Biochemist: How does a nanobody grip an acidic helix, interrupted by arginine and a greasy patch, beside a strand offering backbone hydrogen bonds? That is the problem this colicin poses. Both chains are numbered sequentially, without antibody numbering.

The target: MIFVTGLPDWLVACFRIALLGEIYQNIRAIAVGYSEGSELLIRYYLDREPTDFDRESAEIVITNLEAAITEVRLSKVDVECIYTSDLQRDLPPLSGFIYARREIS

The starting nanobody: QVQLQESGGGLVQAGGSLRLSCAASGITSDRYRIAWYRQTPGKQRERIAIIDLRGSIEYVDSVKGRFTISRDDAKNTMYLQMNSLIPEDTAVYYCNLFVLYDSGSSYFWGRGTQVTVSS

Folding the sequences together gives this model.
Amino acid sequence: MIFVTGLPDWLVACFRIALLGEIYQNIRAIAVGYSEGSELLIRYYLDREPTDFDRESAEIVITNLEAAITEVRLSKVDVECIYTSDLQRDLPPLSGFIYARREIS
Amino acid sequence: QVQLQESGGGLVQAGGSLRLSCAASGITSDRYRIAWYRQTPGKQRERIAIIDLRGSIEYVDSVKGRFTISRDDAKNTMYLQMNSLIPEDTAVYYCNLFVLYDSGSSYFWGRGTQVTVSS
């Protein structure tokens, strides 16, 4: 999968709306990969092992996102939920982050 | 790969009924929820009916009492029964699948089927 570099402004605006009320304390960061084929990967970096709560929470975000998008029709949306203790600056950003919590360095 | 195929759309007179079907292939998990969306030209897709992961069913007000969503797990097929159709129901109808698996989840769309309600 080849992601574009950077996220289009319209997609960033849609994610801003989609994420209202959907950020919870275990989310370290959310990276988004966007491809020219209108495919989307949403990657949650978590501070603990994923559970069904995390996977189901992502459904709400995708539903909100689909309601906000008018520019393209997404052909595929995948979600990854990843536990990691890596430094936040080392987390792969894909096309770009849309959320990063404040972490003490 | 999961593939979704809608069928059962077409032209129908106001007051009539249609039953849409969505056959799913390639599903490797029984942990999924289903929804129907519709879209008119120039507008955003609207989710009109859902059976969530816990089996709870919800409808938007504009279709409540007229449309019924259901699923047949043995056939991996979901349905939308549409009764008392009105011209405002004219749209492309999409089935939508959200599947849970160990490392994450995936969201799939069908190709859509046209429903046209004439006055």
């Amino acid at each position: 999968m080849i992601f574009v570099t950077g996220l289009p402004d319209w997609l960033v605006a849609c994610f801003r709306i989609a994420l209202l009320g959907e950020i919870y304390q275990n989310i370290r960061a959310i990276a988004v990969g966007y491809s020219e084929g209108s495919e989307l990967l949403i990657r949650y970096y978590l501070d603990r092992e994923p559970t069904d709560f995390d996977r189901e929470s992502a459904e709400i975000v995708i539903t909100n996102l689909e309601a906000a998008i008018t520019e393209v029709r997404l052909s595929k949306v995948d979600v990854e939920c990843i536990y990691t203790s890596d430094l936040q600056r080392d987390l792969p950003p894909l096309s770009g982050f849309i959320y990063a919590r404040r972490e003490i360095s | 790969q999961v593939q979704l195929q809608e069928s059962g759309g077409g032209l129908v007179q106001a007051g009539g009924s249609l039953r849409l079907s969505c056959a799913a292939s390639g599903i490797t998990s029984d942990r999924y929820r289903i929804a129907w969306y519709r879209q008119t030209p120039g507008k955003q897709r609207e989710r009109i009916a859902i059976i969530d992961l816990r089996g709870s069913i919800e409808y938007v007000d504009s279709v409540k009492g007229r449309f019924t969503i259901s699923r047949d797990d043995a056939k991996n097929t979901m349905y939308l029964q549409m009764n008392s159709l009105i011209p405002e129901d004219t749209a492309v109808y999409y089935c939508n699948l959200f599947v849970l698996y160990d490392s994450g989840s995936s969201y799939f769309w069908g190709r859509g089927t046209q429903v046209t309600v004439s006055s």

Structural biologist: Every structure and binding verdict here is computed, not measured. Each mutant is compared with the parent, the best design so far, and all replacements are in the binder.

Biochemist: Are R to K at position 31, L to I at 100 and Y to S at 107 likely to make it stickier?

Structural biologist: No, likely less sticky. R31 pairs with target D52, L100 rests on target R55 and E56, and Y107 covers target I62 and V77. The mutant has no reliable placement, and no single replacement can be blamed.

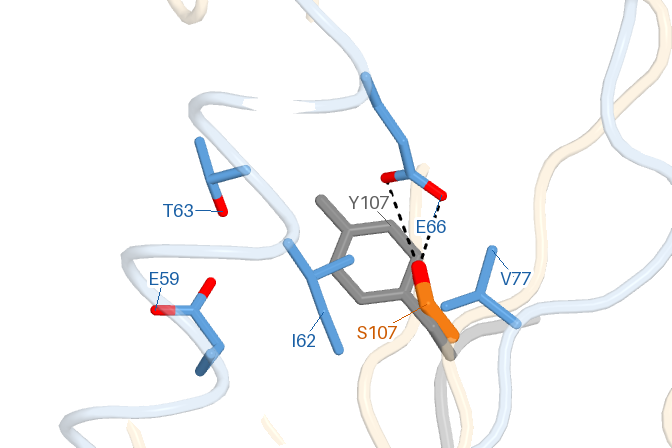
Y to S at position 107 near target I62 and V77, with the old side chain gray, the new orange and the target blue. Throughout, dashed lines are the polar contacts of just the one model drawn; the discussion ignores those that don't recur across predictions.

Biochemist: Should Y to L at position 107 be avoided?

Structural biologist: No, predicted binding rises greatly, making this the parent. This CDR3 residue keeps its contact with target I62 and backbone hydrogen bond to target V77, but stops leaning on V77. Binder S105 gains a hydrogen bond to target R55's backbone. A smaller aliphatic group may seat the loop better.

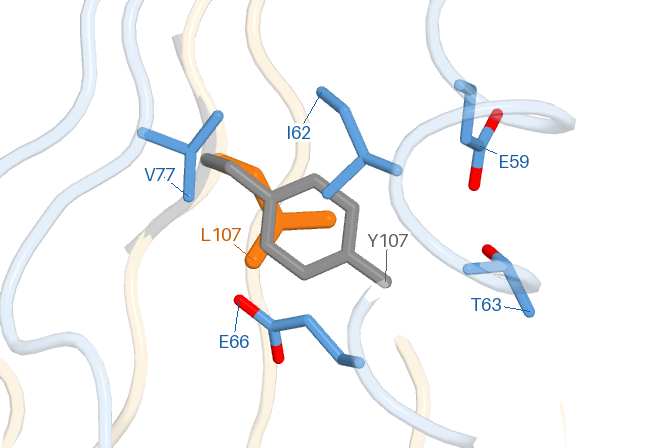
Y to L at position 107, near target I62 and V77.

Biochemist: Should I expect F to I at position 98 to boost binding?

Structural biologist: No, expect a decline. In CDR3, F98 lies against target E56 and E59; isoleucine meets target E59, I60 and T63 in a different pose. The flat ring perhaps fits the glutamates' carbon stems better.

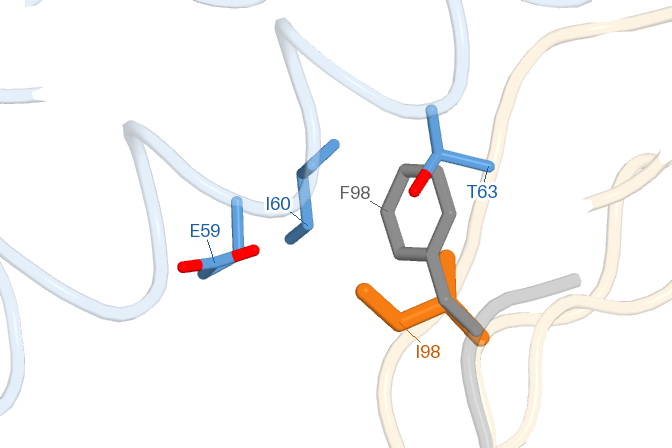
F to I at position 98 near target E59, I60 and T63, with the old binder overlaid on the new pose.

Biochemist: Would L to M at position 100 make it stickier?

Structural biologist: No, likely far less sticky. L100, in CDR3, nestles against target R55 and E56, while the mutant finds no convincing pose. Methionine is also hydrophobic, so shape probably matters.

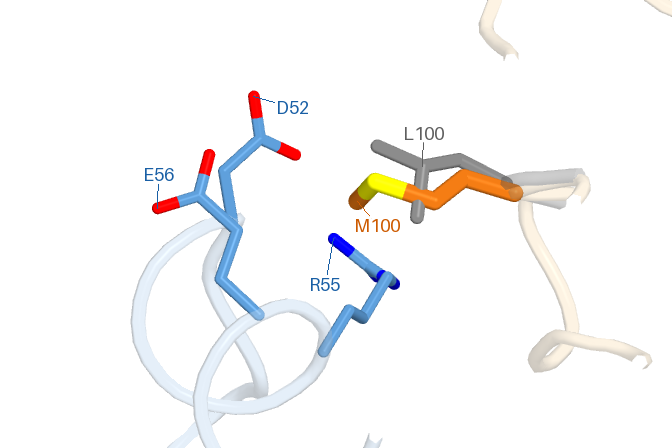
L to M at position 100, near target D52, R55 and E56.

Biochemist: Should I avoid S to L at position 106?

Structural biologist: Yes, predicted binding drops sharply. This CDR3 serine hydrogen-bonds to target D78. Leucine cannot, which may be why the mutant's placement is uncertain.

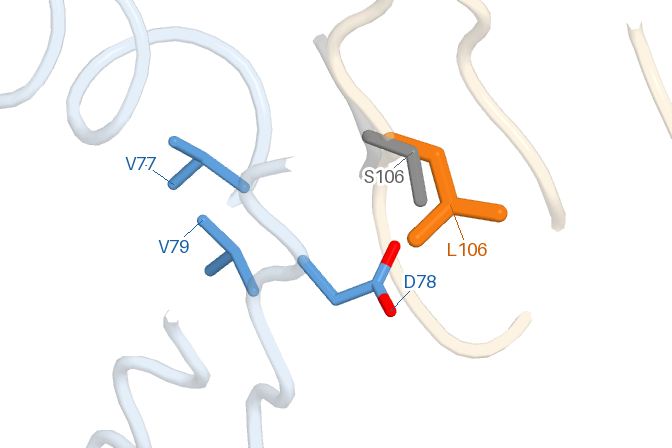
S to L at position 106 near target D78, overlaid on the parent's pose.

Biochemist: Should I expect a boost from R to Q at position 33, S to Y at 105 and L to A at 107?

Structural biologist: No, expect a steep decline. In CDR1, R33 forms a salt bridge with target E59, while S105 and L107 hold the target strand. No dependable pose remains; lost charge, added bulk or reduced coverage of target I62 could each contribute.

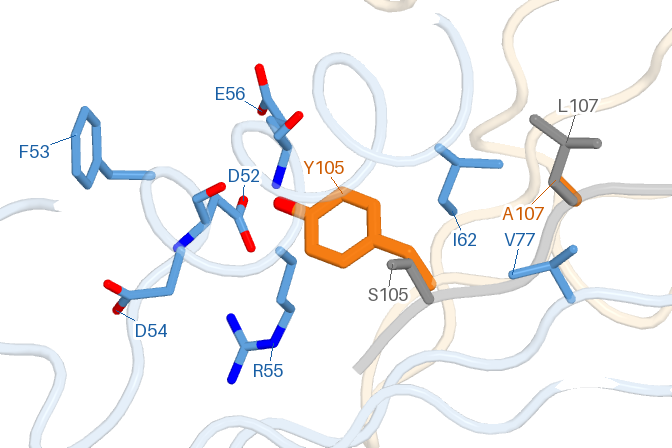
S to Y at position 105 and L to A at 107 near target R55, I62 and V77, overlaid on the parent's pose.

Biochemist: Is S to G at position 106 likely to make it stickier?

Structural biologist: No, likely much less sticky, with no settled pose. Glycine, like leucine, lacks the hydroxyl for target D78, suggesting that this hydrogen bond matters more than size.

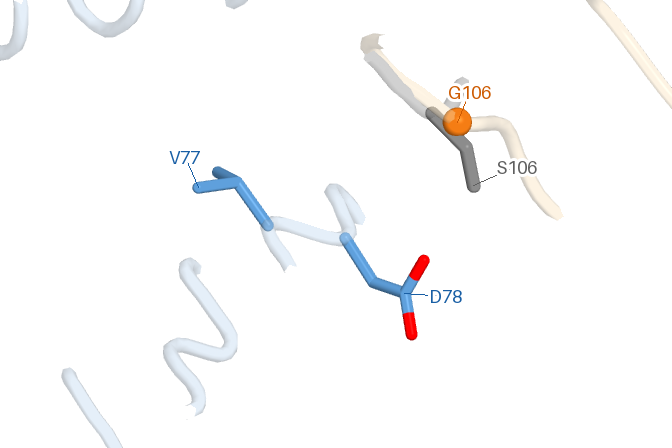
S to G at position 106, near target V77 and D78.

Biochemist: Should R to K at position 31, alone, be avoided?

Structural biologist: Yes, modelled binding falls heavily. R31, in CDR1, bridges to target D52 despite the like charge of target R55 nearby. Lysine keeps the charge but yields no trustworthy complex, so arginine's reach or forked tip may be needed.

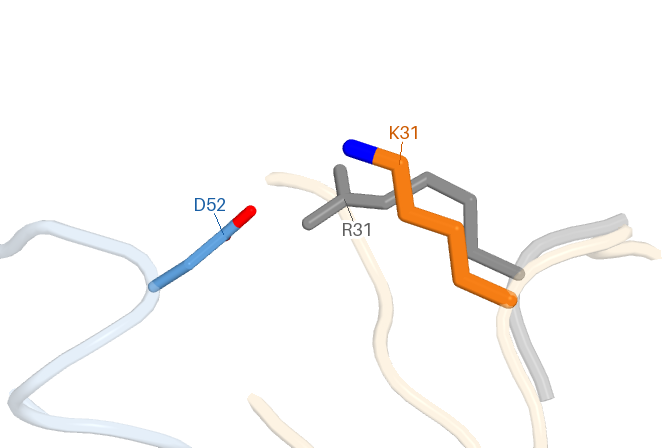
R to K at position 31, near target D52.

Biochemist: Can I expect a boost from F to L at position 98, Y to F at 101 and S to G at 106?

Structural biologist: No, expect a large decline. Contacts with target E56, E59, R55 and D78 give way to an uncertain pose. Glycine at 106 is damaging alone, so the other two cannot be judged.

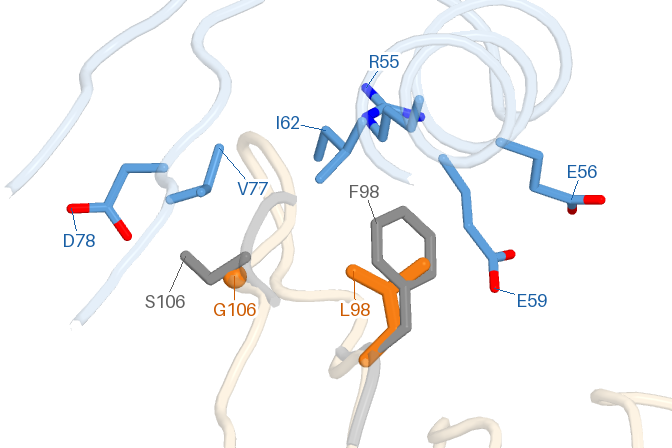
F to L at position 98 and S to G at 106 near target E59 and D78, overlaid on the parent's pose.

Biochemist: Would L to H at position 100 make it stickier?

Structural biologist: No, likely far less sticky, and not reliably docked. A polar ring may fit poorly where leucine meets the carbon stems of target R55 and E56.

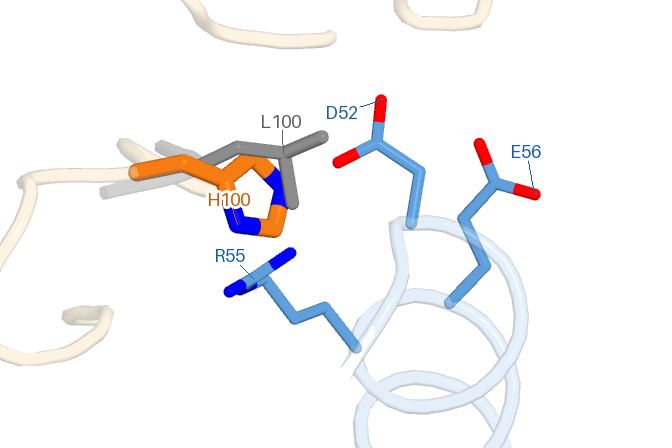
L to H at position 100, near target R55 and E56.

Biochemist: Should F to H at position 98 be avoided?

Structural biologist: Yes, predicted binding plunges, and no clear pose emerges. Histidine is flat too, but smaller and polar, so target E56 and E59 seem to favor a broad nonpolar face.

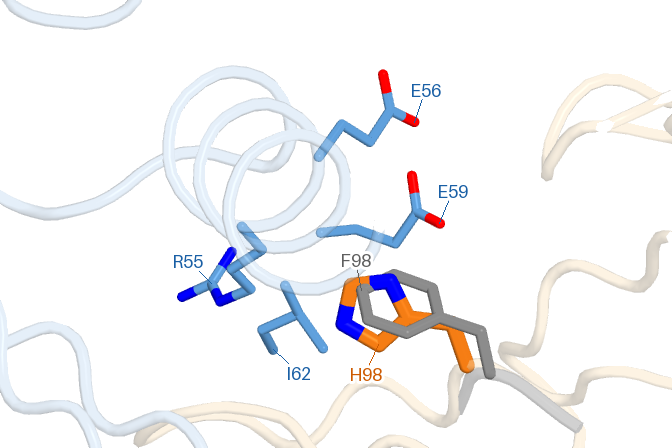
F to H at position 98, near target E56 and E59.

Biochemist: Should I expect a boost from F to H at position 98, Y to W at 101 and F to P at 108?

Structural biologist: No, expect a major decline, with placement unresolved. The histidine could account for it alone. Proline also removes the ring touching target K76 and might distort CDR3; tryptophan's effect is unknown.

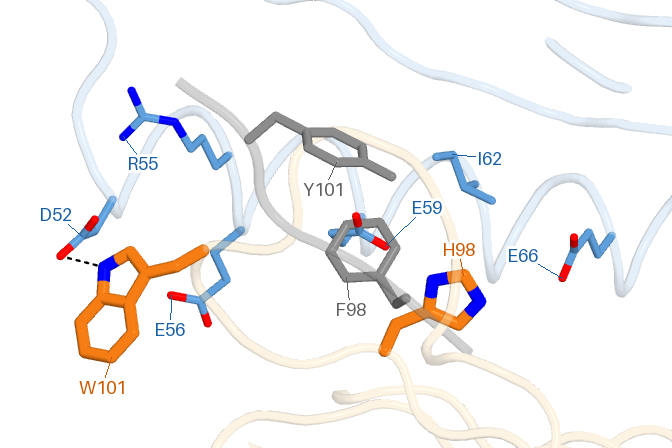
F to H at position 98 and Y to W at 101, near target R55, E56 and E59.

Biochemist: Is Y to M at position 101 likely to make it stickier?

Structural biologist: No, likely much less sticky, without a credible pose. This CDR3 tyrosine bonds to target R55 through its backbone, which methionine shares, so the contacts don't explain the loss.

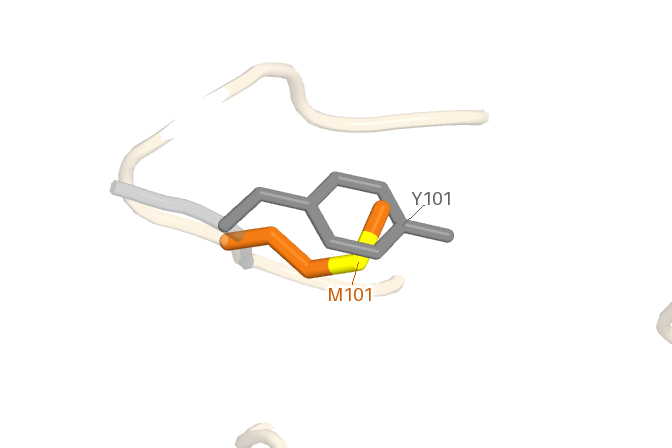
Y to M at position 101, with no target residue close enough to draw.

Biochemist: Should I avoid D to S at position 52, S to A at 105 and L to M at 107?

Structural biologist: No, they boost predicted binding and give the next parent. Binder position 52, in CDR2, has no consistent target contact either way. A105 loses the hydrogen bond to target R55 but keeps its backbone bond to target V79; M107 retains target I62 and V77. In the framework, R45 gains a salt bridge with target E66, and W109 reaches target L74 and S75, while CDR3's L100 leaves target E56. Removing negative charge may suit this acidic site, but no replacement is isolated.

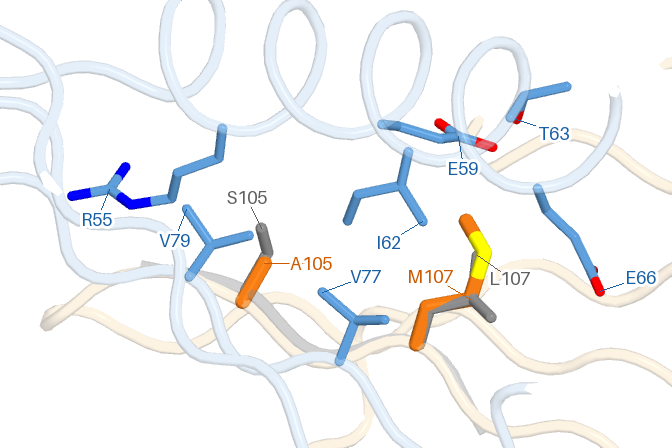
L to M at position 107 and S to A at 105, near target R55, I62, V77 and V79.

Biochemist: Should I expect a boost from L to F at position 100, Y to T at 101 and A to E at 105?

Structural biologist: No, expect a severe decline. The parent's L100 touches target D52 and R55, and the backbones of Y101 and A105 bond to target R55 and V79. The mutant's placement is doubtful; extra bulk, the lost tyrosine or added negative charge could be responsible.

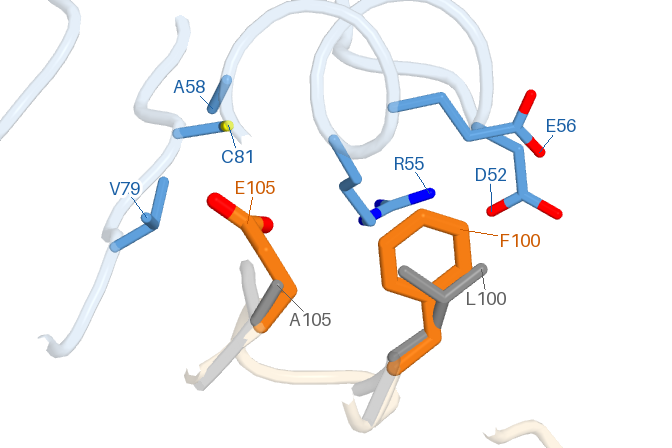
A to E at position 105 and L to F at 100 near target D52, R55 and V79, overlaid on the parent's pose.

Biochemist: Would F to L at position 108 make it stickier?

Structural biologist: Yes, likely stickier, so it becomes the parent. Both CDR3 side chains rest against target K76, and binder W109 loses contact with target V77. The contacts don't explain the gain.

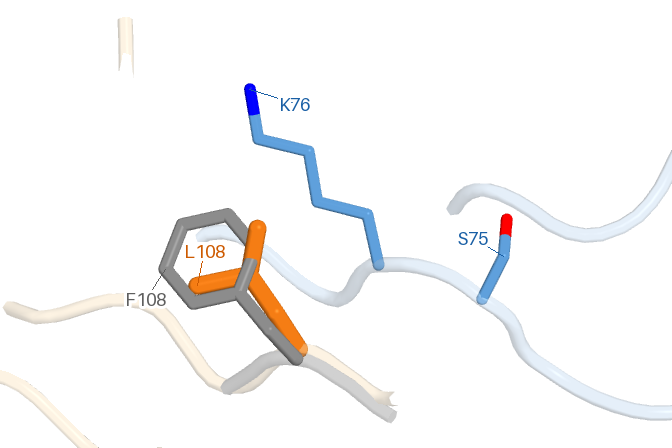
F to L at position 108, near target S75 and K76.

Biochemist: Should R to T at position 54, S to Y at 103 and L to F at 108 be avoided?

Structural biologist: Yes, predicted binding drops greatly. CDR2 loses its salt bridge from R54 to target E56. Position 103 keeps its backbone bond to target C81, and 108 still touches target K76. Binder R45 and W109 release target L74, and binder Q44 trades packing against target T70 for A67. The lost bridge plausibly contributes, but so may undoing the favorable leucine.

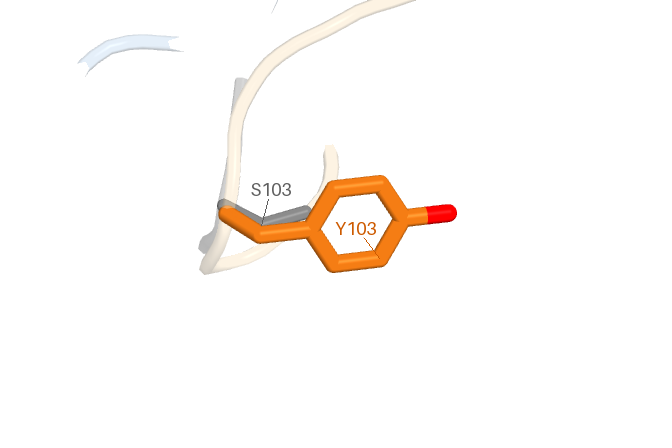
S to Y at position 103, with no target residue close enough to draw.

Biochemist: Which design comes out best, and what does this target want?

Structural biologist: The one carrying S52, A105, M107 and L108, predicted with a confident interface to bind far better than the start: QVQLQESGGGLVQAGGSLRLSCAASGITSDRYRIAWYRQTPGKQRERIAIISLRGSIEYVDSVKGRFTISRDDAKNTMYLQMNSLIPEDTAVYYCNLFVLYDSGASMLWGRGTQVTVSS

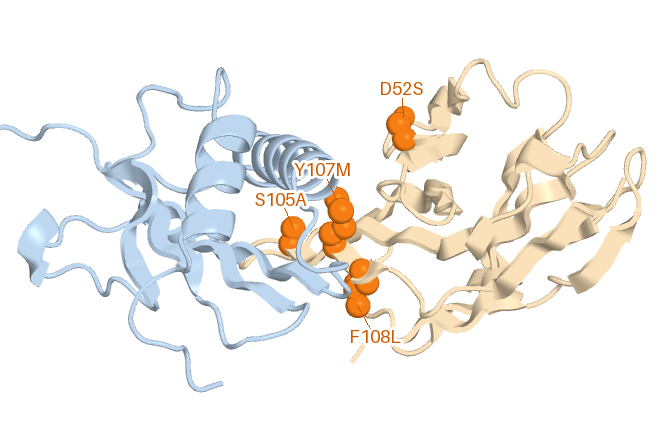
The final complex, target pale blue and binder pale orange, with side chains that differ from the start as orange spheres.

Structural biologist: The predictions favor binder arginines at 31, 33 and 54, facing target D52, E59 and E56, with phenylalanine at 98 and leucine at 100 against the helix. CDR3 pairs its backbone with target V77, V79 and C81, while framework Q44, R45, Y94 and W109 hold the target stretch from E66 to S75. Within CDR3, they favor tyrosine at 101, a small residue at 105, serine at 106 for target D78, leucine or methionine at 107 for target I62, and leucine at 108. They disfavor losing the hydroxyl at 106 and even mild-looking replacements at 31, 98 and 100. The preferences at 33, 54 and 105, and for methionine at 107, are less certain, since those replacements come only in combination.